Shaping a minibinder for the helicase DnaB

Our target is DnaB from Actinomycetes, the helicase that unwinds DNA during bacterial replication. The sequence used here may cover just one domain of it.

Target sequence: MAVADEFSRPSPTAPEYDRQPPQDVAAEQSVLGGMLLSKDAIADVVEVLHGNDFYRPAHQVIFDCILDLYGRGEPADAITVAAELNRTDQLSKMGGAVYLHTLIASTPTAANAGYYAAIVAEQAVLRRLVEAGTRVVQLGYGAAGGRGDVDDIVDRA

The site is mostly helical. Along it runs a hydrophobic strip made of V125, L126, L129, A132, G133, V136 and L139, with I153 and V154 near one end. Charged residues, including D53, E122, R128 and R135, border the strip. Facing it is a minibinder of 65 residues.

Starting design: SPSPYESVQRISKVFAALLEGDYASAEYYKSQLSPVDRLFFEQAADIMSEEDARRFVEYIRRLNQ

This is the structural model for those sequences.
Amino acid sequence: MAVADEFSRPSPTAPEYDRQPPQDVAAEQSVLGGMLLSKDAIADVVEVLHGNDFYRPAHQVIFDCILDLYGRGEPADAITVAAELNRTDQLSKMGGAVYLHTLIASTPTAANAGYYAAIVAEQAVLRRLVEAGTRVVQLGYGAAGGRGDVDDIVDRA
Amino acid sequence: SPSPYESVQRISKVFAALLEGDYASAEYYKSQLSPVDRLFFEQAADIMSEEDARRFVEYIRRLNQ
């Protein structure tokens, strides 16, 4: 068995190169904008979503910050969230304070936050199904790929 | 061999039975899966929470309408 052949096998199923994973970034923005506008929206959303349901890492950072403030009984708005993200050195990760205002500006009403949360949650499940399928394909290559050494063995013999 | 939609339908039945606590039905439906579909079910069950499985079952139900 040739050691060098074990390092060279690319993954043909890398999602980034073939197509974008299931996602709805506009729905994610509507959820976060609603949460920044209304405590009732936070309560509705936390029944449906977790931080790892967001496609964008910046959105997860904002979501987790909102929940931390909410759980401490503190206001969770654009000013307080920006201050908290700045205190924890996470503000640059989420696109700065201006992005929080963008989220609010794109959200005409907080009343629909639960509806958009369901859309985000569905996309997260679909994204996890894509990952499961990717694992199955990789397992198939692993089982078949172990036979690629046959060509090496024959050449050495 | 089953279409991708048939495979997903059958896998959805396994999850639905598990969510209802009907473990006998879940084992029966799991036994009816092809080897590839069984492997997919196992990977999906590893990644997905109980809540994810519920959302998946509901999504598949909507597709049937």
């Amino acid at each position: 068995m040739a050691v060098a052949d074990e390092f060279s096998r690319p993954s043909p199923t890398a999602p980034e190169y073939d197509r974008q994973p299931p996602q709805d970034v506009a729905a994610e923005q509507s959820v976060l904008g609603g949460m920044l506008l209304s405590k009732d929206a936070i309560a509705d959303v936390v029944e449906v979503l977790h931080g790892n349901d967001f496609y964008r890492p910046a959105h997860q950072v904002i979501f987790d910050c909102i929940l931390d403030l909410y759980g401490r009984g503190e206001p969770a708005d654009a000013i307080t969230v920006a201050a908290e993200l700045n205190r924890t050195d996470q503000l640059s990760k989420m696109g700065g304070a201006v992005y929080l205002h963008t989220l609010i500006a794109s959200t005409p009403t907080a009343a629909n936050a639960g509806y958009y949360a369901a859309i985000v949650a569905e996309q997260a499940v679909l994204r996890r199904l894509v990952e499961a399928g990717t694992r199955v394909v990789q397992l198939g290559y692993g089982a078949a790929g172990g036979r690629g050494d046959v060509d090496d063995i024959v050449d050495r013999a | 061999s089953p279409s991708p939609y048939e495979s997903v339908q059958r896998i959805s039945k396994v999850f639905a039975a598990l969510l209802e606590g009907d473990y006998a039905s879940a084992e029966y439906y799991k036994s009816q899966l092809s080897p590839v579909d069984r492997l997919f079910f196992e990977q999906a069950a590893d990644i997905m929470s109980e809540e994810d499985a519920r959302r998946f079952v509901e999504y598949i139900r909507r597709l049937n309408q």

Every structure and outcome here is a computed prediction, and none comes from an assay.

At the start, the binder meets the target through its third and fourth helices. Binder residues L39, F40, Q43 and I47 lie along the strip, while D46 forms a salt bridge with target R135. After a loop carrying M48, the fourth helix supplies F56 and Y59 for packing, and D52, R55 and R62 for salt bridges. Each candidate makes a mutation in the best design so far, which we call the current lead.

We begin with F56L, and our calculations indicate that it strongly favors complex formation. The phenylalanine, in the fourth helix, rests against target L129, and so does the leucine that replaces it. Binder F40 and M48, meanwhile, lose touch with L129. These contacts do not explain so large a gain. Perhaps a smaller, branched side chain lets the helices settle together more comfortably, but that is an inference. F56L is carried forward in the current lead.

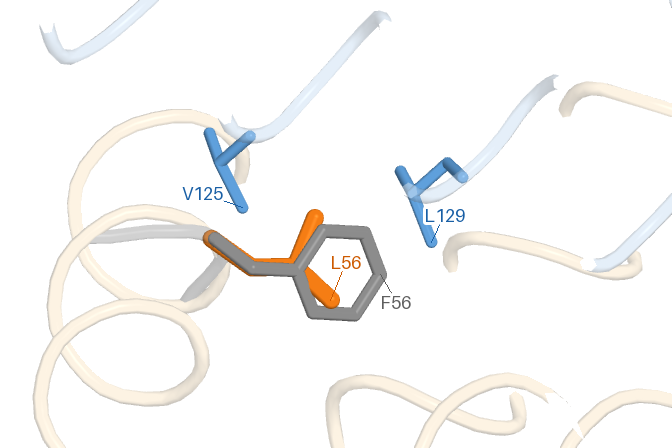
F56L beside target V125 and L129, with the old binder laid onto the new pose; in the close-ups, the old side chain is gray, the new one orange and the target's residues blue. These views use one predicted model apiece and draw its polar contacts as dashes; some don't hold up in repeat predictions, and the text doesn't count them.

Next comes V36F, which, relative to the current lead, seems to leave predicted complex formation about the same. The valine, in the third helix, only grazes target V136, whereas the longer phenylalanine lies properly against it. Adding hydrophobic contact often helps, but this spot may be too peripheral to matter. We keep the valine.

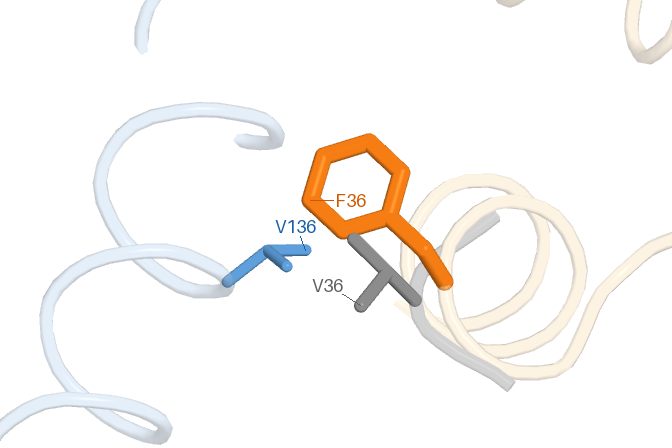
V36F shown with target V136.

Should F40L be made, recognition of the target is predicted to deteriorate. In the third helix, the ring of F40 covers target A132, G133 and V136. Leucine keeps A132 and V136 but misses G133. Binder L39 also loses L139 and I153, and binder E42 loses A157, although M48 picks up R128 and L129. Glycine and alanine leave a shallow hollow on a helix, and a flat ring probably fills it better than a branched chain does. F40 stays.

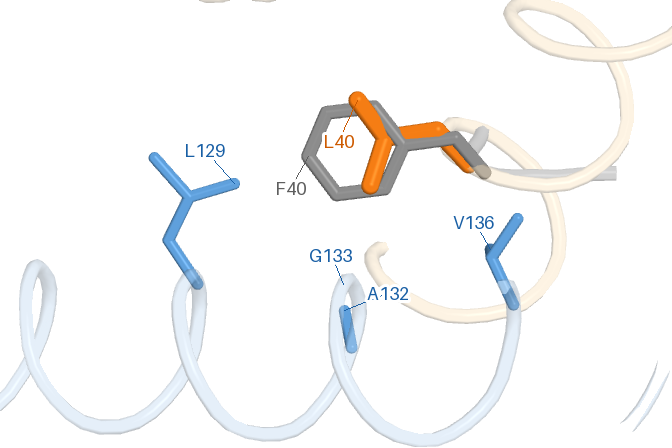
F40L shown with target L129, A132, G133 and V136.

For F40Q, the calculations indicate that complex formation is strongly disfavored. The ring over A132, G133 and V136 gives way to a flexible amide, and the binder can no longer be placed reliably on the target, so we have no new contacts to read. A likely reason is that this nonpolar patch offers a buried amide little in exchange for its hydrogen bonds to water.

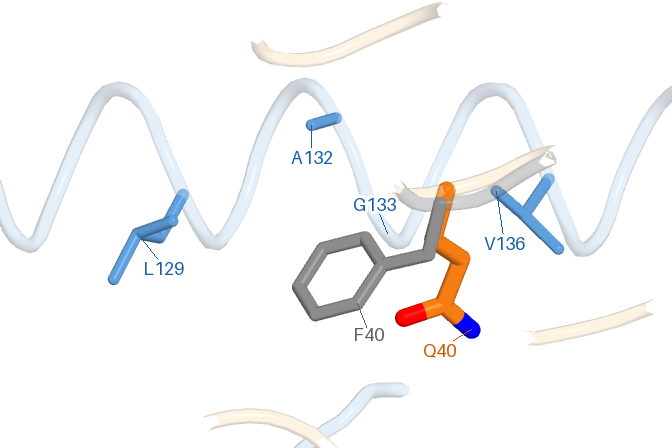
F40Q laid onto the earlier design's pose, with target L129, A132, G133 and V136.

Compared with the current lead, L39A seems to disfavor complex formation in the model. This leucine of the third helix reaches target V136, L139, I153 and V154, while alanine reaches only V136. Binder F40 regains L129, evidently without making up the loss. The leucine's length appears to matter because it spans hydrophobic residues from separate stretches of the target. We keep it.

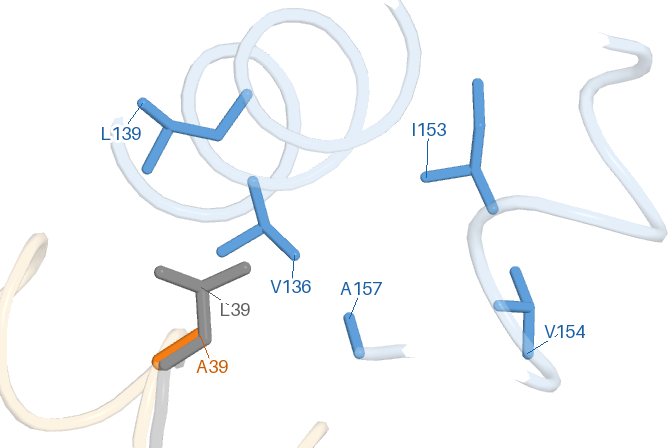
L39A shown with target V136, L139, I153, V154 and A157.

If F40Y is made, we expect recognition of the target to deteriorate sharply. Tyrosine keeps the ring that covers A132, G133 and V136 and adds only a hydroxyl, yet no dependable bound arrangement emerges. Presumably that hydroxyl finds too little room or no hydrogen-bonding partner. Taken with leucine and glutamine, this suggests that the hollow is selective for both shape and nonpolar character.

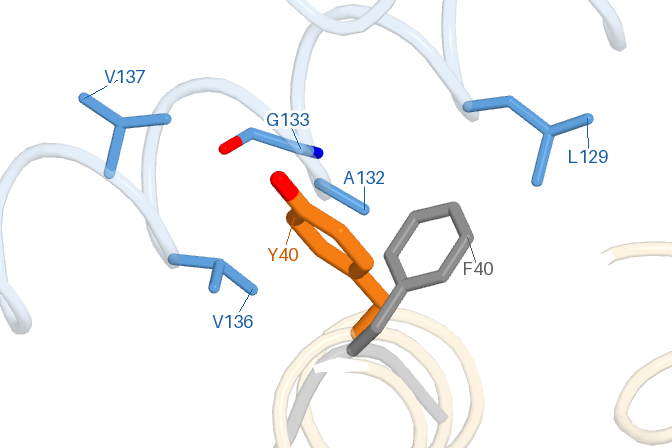
F40Y laid onto the earlier design's pose, with target L129, A132, G133, V136 and V137.

Our calculations indicate that V36I is roughly neutral toward complex formation. Isoleucine is one carbon larger than valine, and like valine it only brushes target V136. Since phenylalanine makes no real difference either, position 36 looks tolerant of hydrophobic side chains of various sizes. The current lead stands.

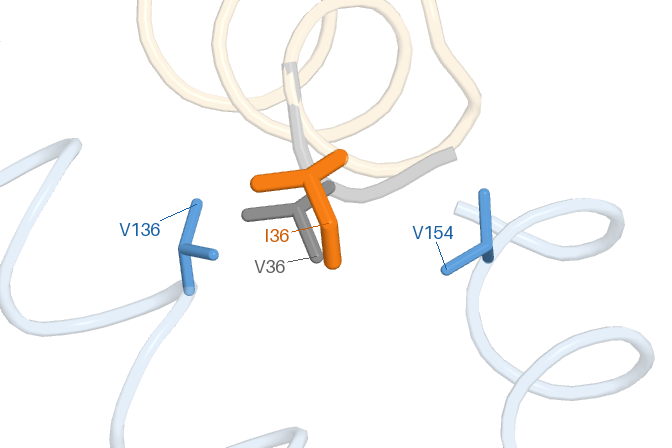
V36I shown with target V136 and V154.

Against the current lead, R55I appears to disfavor the modelled complex. This arginine of the fourth helix forms a salt bridge with target D53, donates a hydrogen bond to the backbone of V48, and lays its stem against A121 and V125. It also sits near the positive charge of target R128. Isoleucine removes that repulsion and contacts E122 and V125, but it cannot make either polar interaction. Those interactions seem to be worth more than the repulsion costs, and R55 remains.

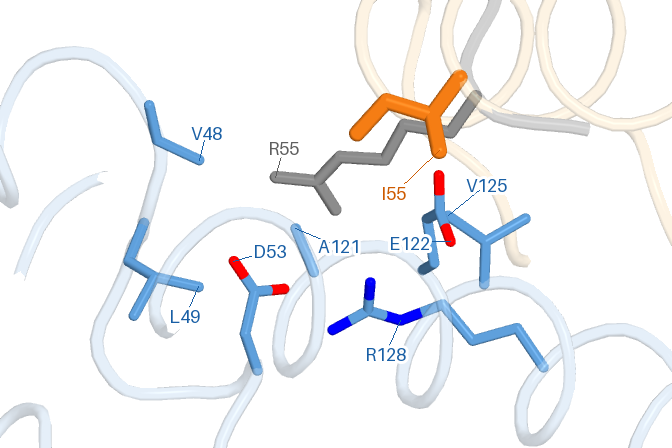
R55I shown with target V48, L49, D53, A121, E122, V125 and R128.

Should P2S be made, recognition is predicted to continue essentially unaltered. Position 2 lies in the loop at the binder's amino terminus, and neither proline nor serine has a lasting contact with the target. Elsewhere, binder L39 loses I153 and binder E42 loses A157, which hints that those particular contacts are dispensable. The proline stays.

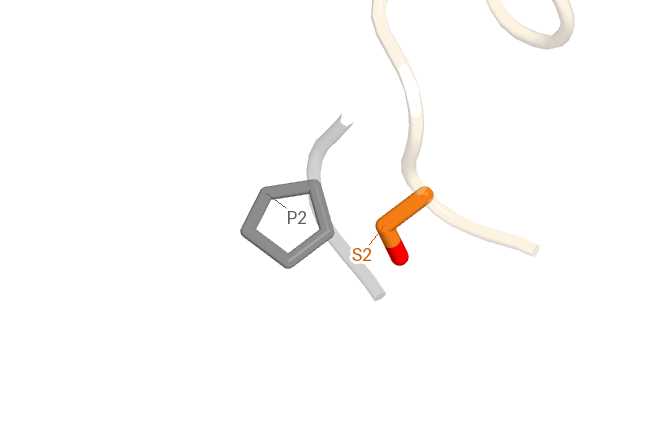
P2S, with no target residue close enough to be drawn.

With R62K, the calculations indicate little change in complex formation. The arginine, near the end of the fourth helix, forms a salt bridge with target E122. Lysine keeps the charge but holds no consistent contact. A bridge at the rim of an interface competes with water and restrains a flexible side chain, which may be why this one adds so little. Nothing is gained either, so we retain R62.

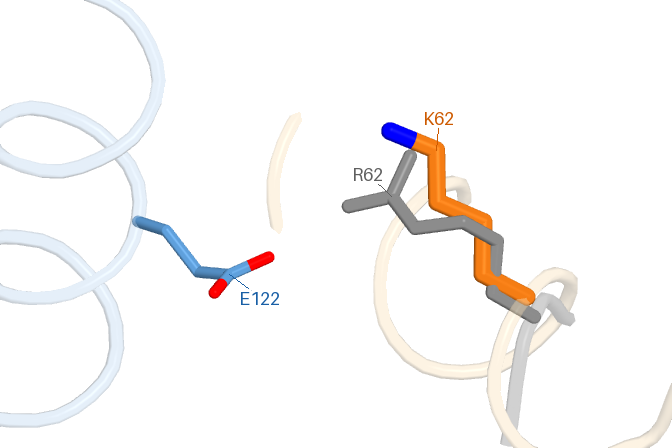
R62K shown with target E122.

Relative to the current lead, I11Y seems to disfavor predicted complex formation by a wide margin. The isoleucine, in the first helix, has only a glancing contact with target L129, while tyrosine presses against it. That extra contact does not account for the result. The bulky ring and its hydroxyl may crowd the binder's own helices, or disturb the way they surround L129. We keep I11.

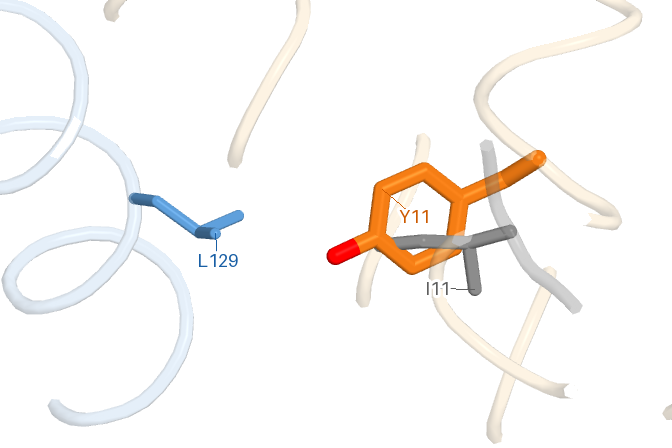
I11Y shown with target L129.

If M48F is made, recognition of the target is expected to improve. From the loop between the third and fourth helices, methionine touches only target V125 in the current lead. Phenylalanine covers V125, R128 and L129. Binder F40 also recovers L129, while binder E42 lets go of A157. A broad, rigid ring plausibly suits this surface, where the hydrocarbon stem of an arginine extends the patch formed by valine and leucine. The current lead now carries F56L+M48F.

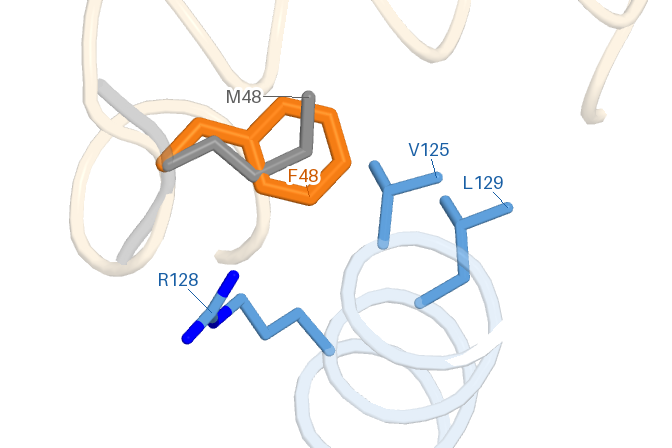
M48F shown with target V125, R128 and L129.

We return to V36F on this background, and the calculations indicate that it is about neutral toward complex formation. As before, the ring turns valine's faint contact with target V136 into a full one. Seeing this in both settings strengthens the inference that extra packing from position 36 contributes little. The valine remains.

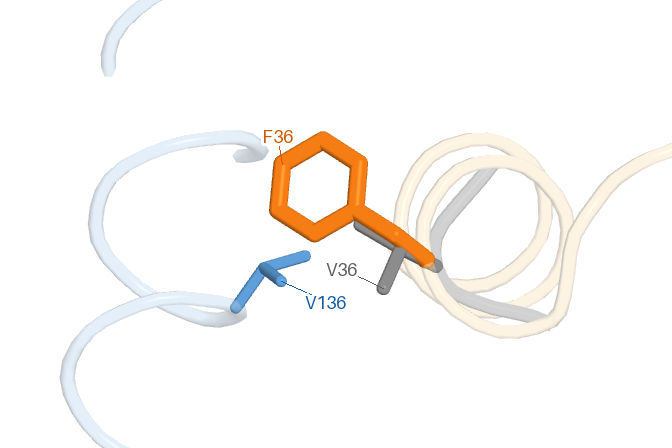
V36F in the design carrying F48, shown with target V136.

Set against the current lead, F40L now seems to disfavor complex formation strongly in the model. Phenylalanine covers target L129, A132, G133 and V136. Leucine leaves all of them and turns up against L139, which binder L39 no longer touches. That suggests the binder has shifted along the target, as though the ring helps to hold it in register. The penalty is larger than it is without F48, and we keep F40.

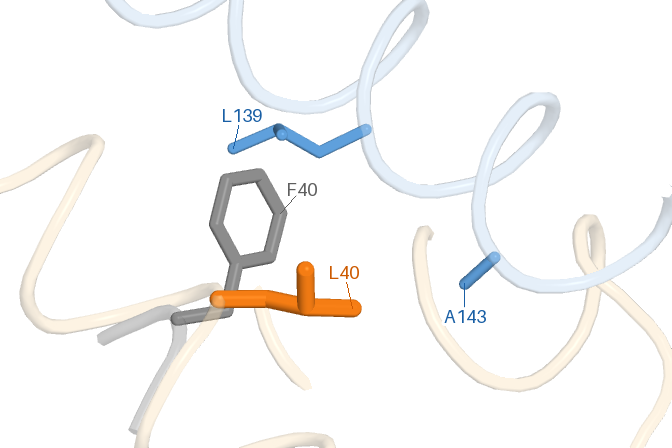
F40L with the old binder laid onto the new pose, shown with target L139 and A143.

Should L39A be made in the current lead, recognition is predicted to deteriorate. Leucine here touches target V136, L139 and V154, and alanine again keeps only V136. Binder Q43 gains a contact with V136, but that apparently cannot replace the leucine's reach. This end of the strip seems to need a sizeable hydrophobic side chain even with F48 in place, so L39 stays.

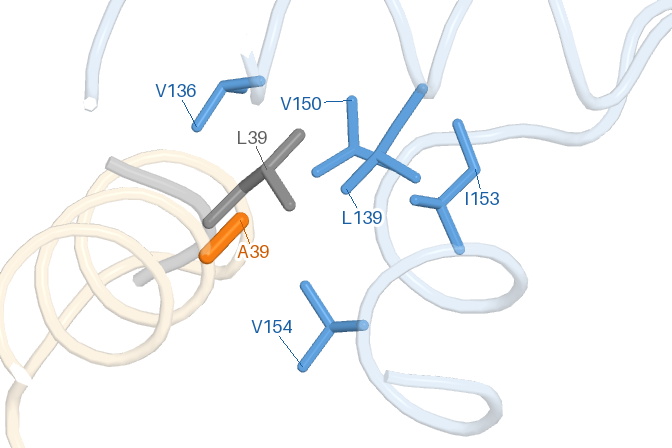
L39A in the design carrying F48, shown with target V136, L139, V150, I153 and V154.

For Q43A, our calculations indicate that complex formation is disfavored. The glutamine, in the third helix, lies against target A132 and R135. Alanine keeps both neighbors, although binder L39 loses L139. The contacts give only a partial explanation. Glutamine's longer chain probably covers more of that surface and may help seat the helix so that L39 reaches its partner. We keep Q43.

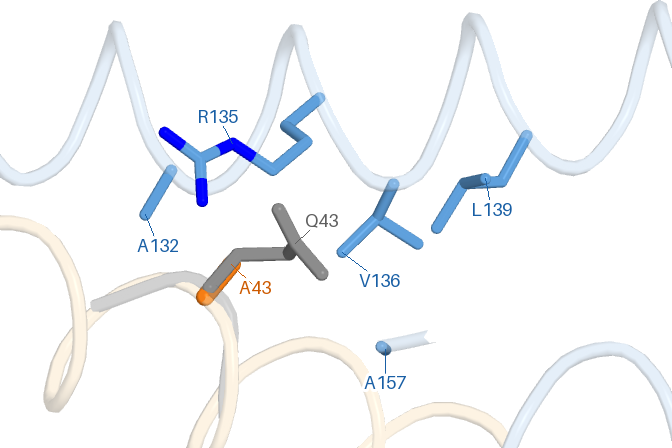
Q43A shown with target A132, R135, V136, L139 and A157.

The best design overall is therefore F56L+M48F. Its predicted binding is far better than that of the starting design, and its interface is modelled with confidence.

Final design: SPSPYESVQRISKVFAALLEGDYASAEYYKSQLSPVDRLFFEQAADIFSEEDARRLVEYIRRLNQ

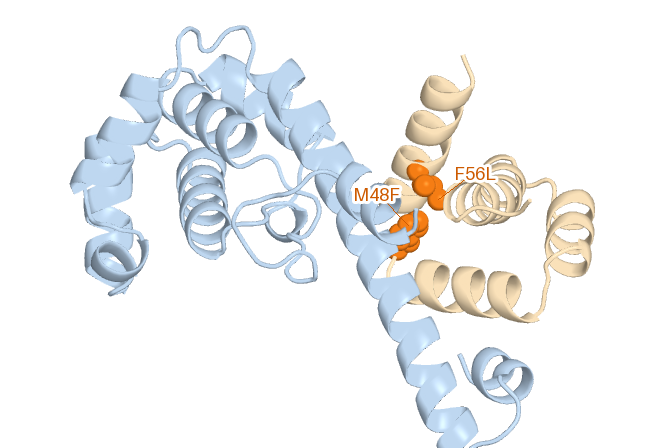
The whole final complex, with the target in pale blue, the binder in pale orange and the side chains that differ from the start as orange spheres.

So what does this target want from a binder? The predictions favor well-fitted hydrophobic side chains along its strip. Binder position 40 calls for phenylalanine over target A132 and G133, position 39 for a leucine reaching V136, L139 and V154, and position 48 for a ring across V125, R128 and L129. Leucine is preferred to phenylalanine at 56, even though it shows no steady target contact in the final model.

Along the border, the predictions favor glutamine at binder position 43, against target A132 and R135, and arginine at 55, engaging D53 and the backbone of V48. Binder I47 and Y59 add packing, and D46 and D52 pair with target R135 and R128, though none of these is tested by mutation. The substitutions tried at binder positions 2, 36 and 62 matter little.

The predictions argue against leucine or a polar group at 40, alanine at 39 or 43, isoleucine at 55 and tyrosine at 11. Above all, they favor side chains that fit their spot, since an added contact alone does not reliably improve the modelled complex.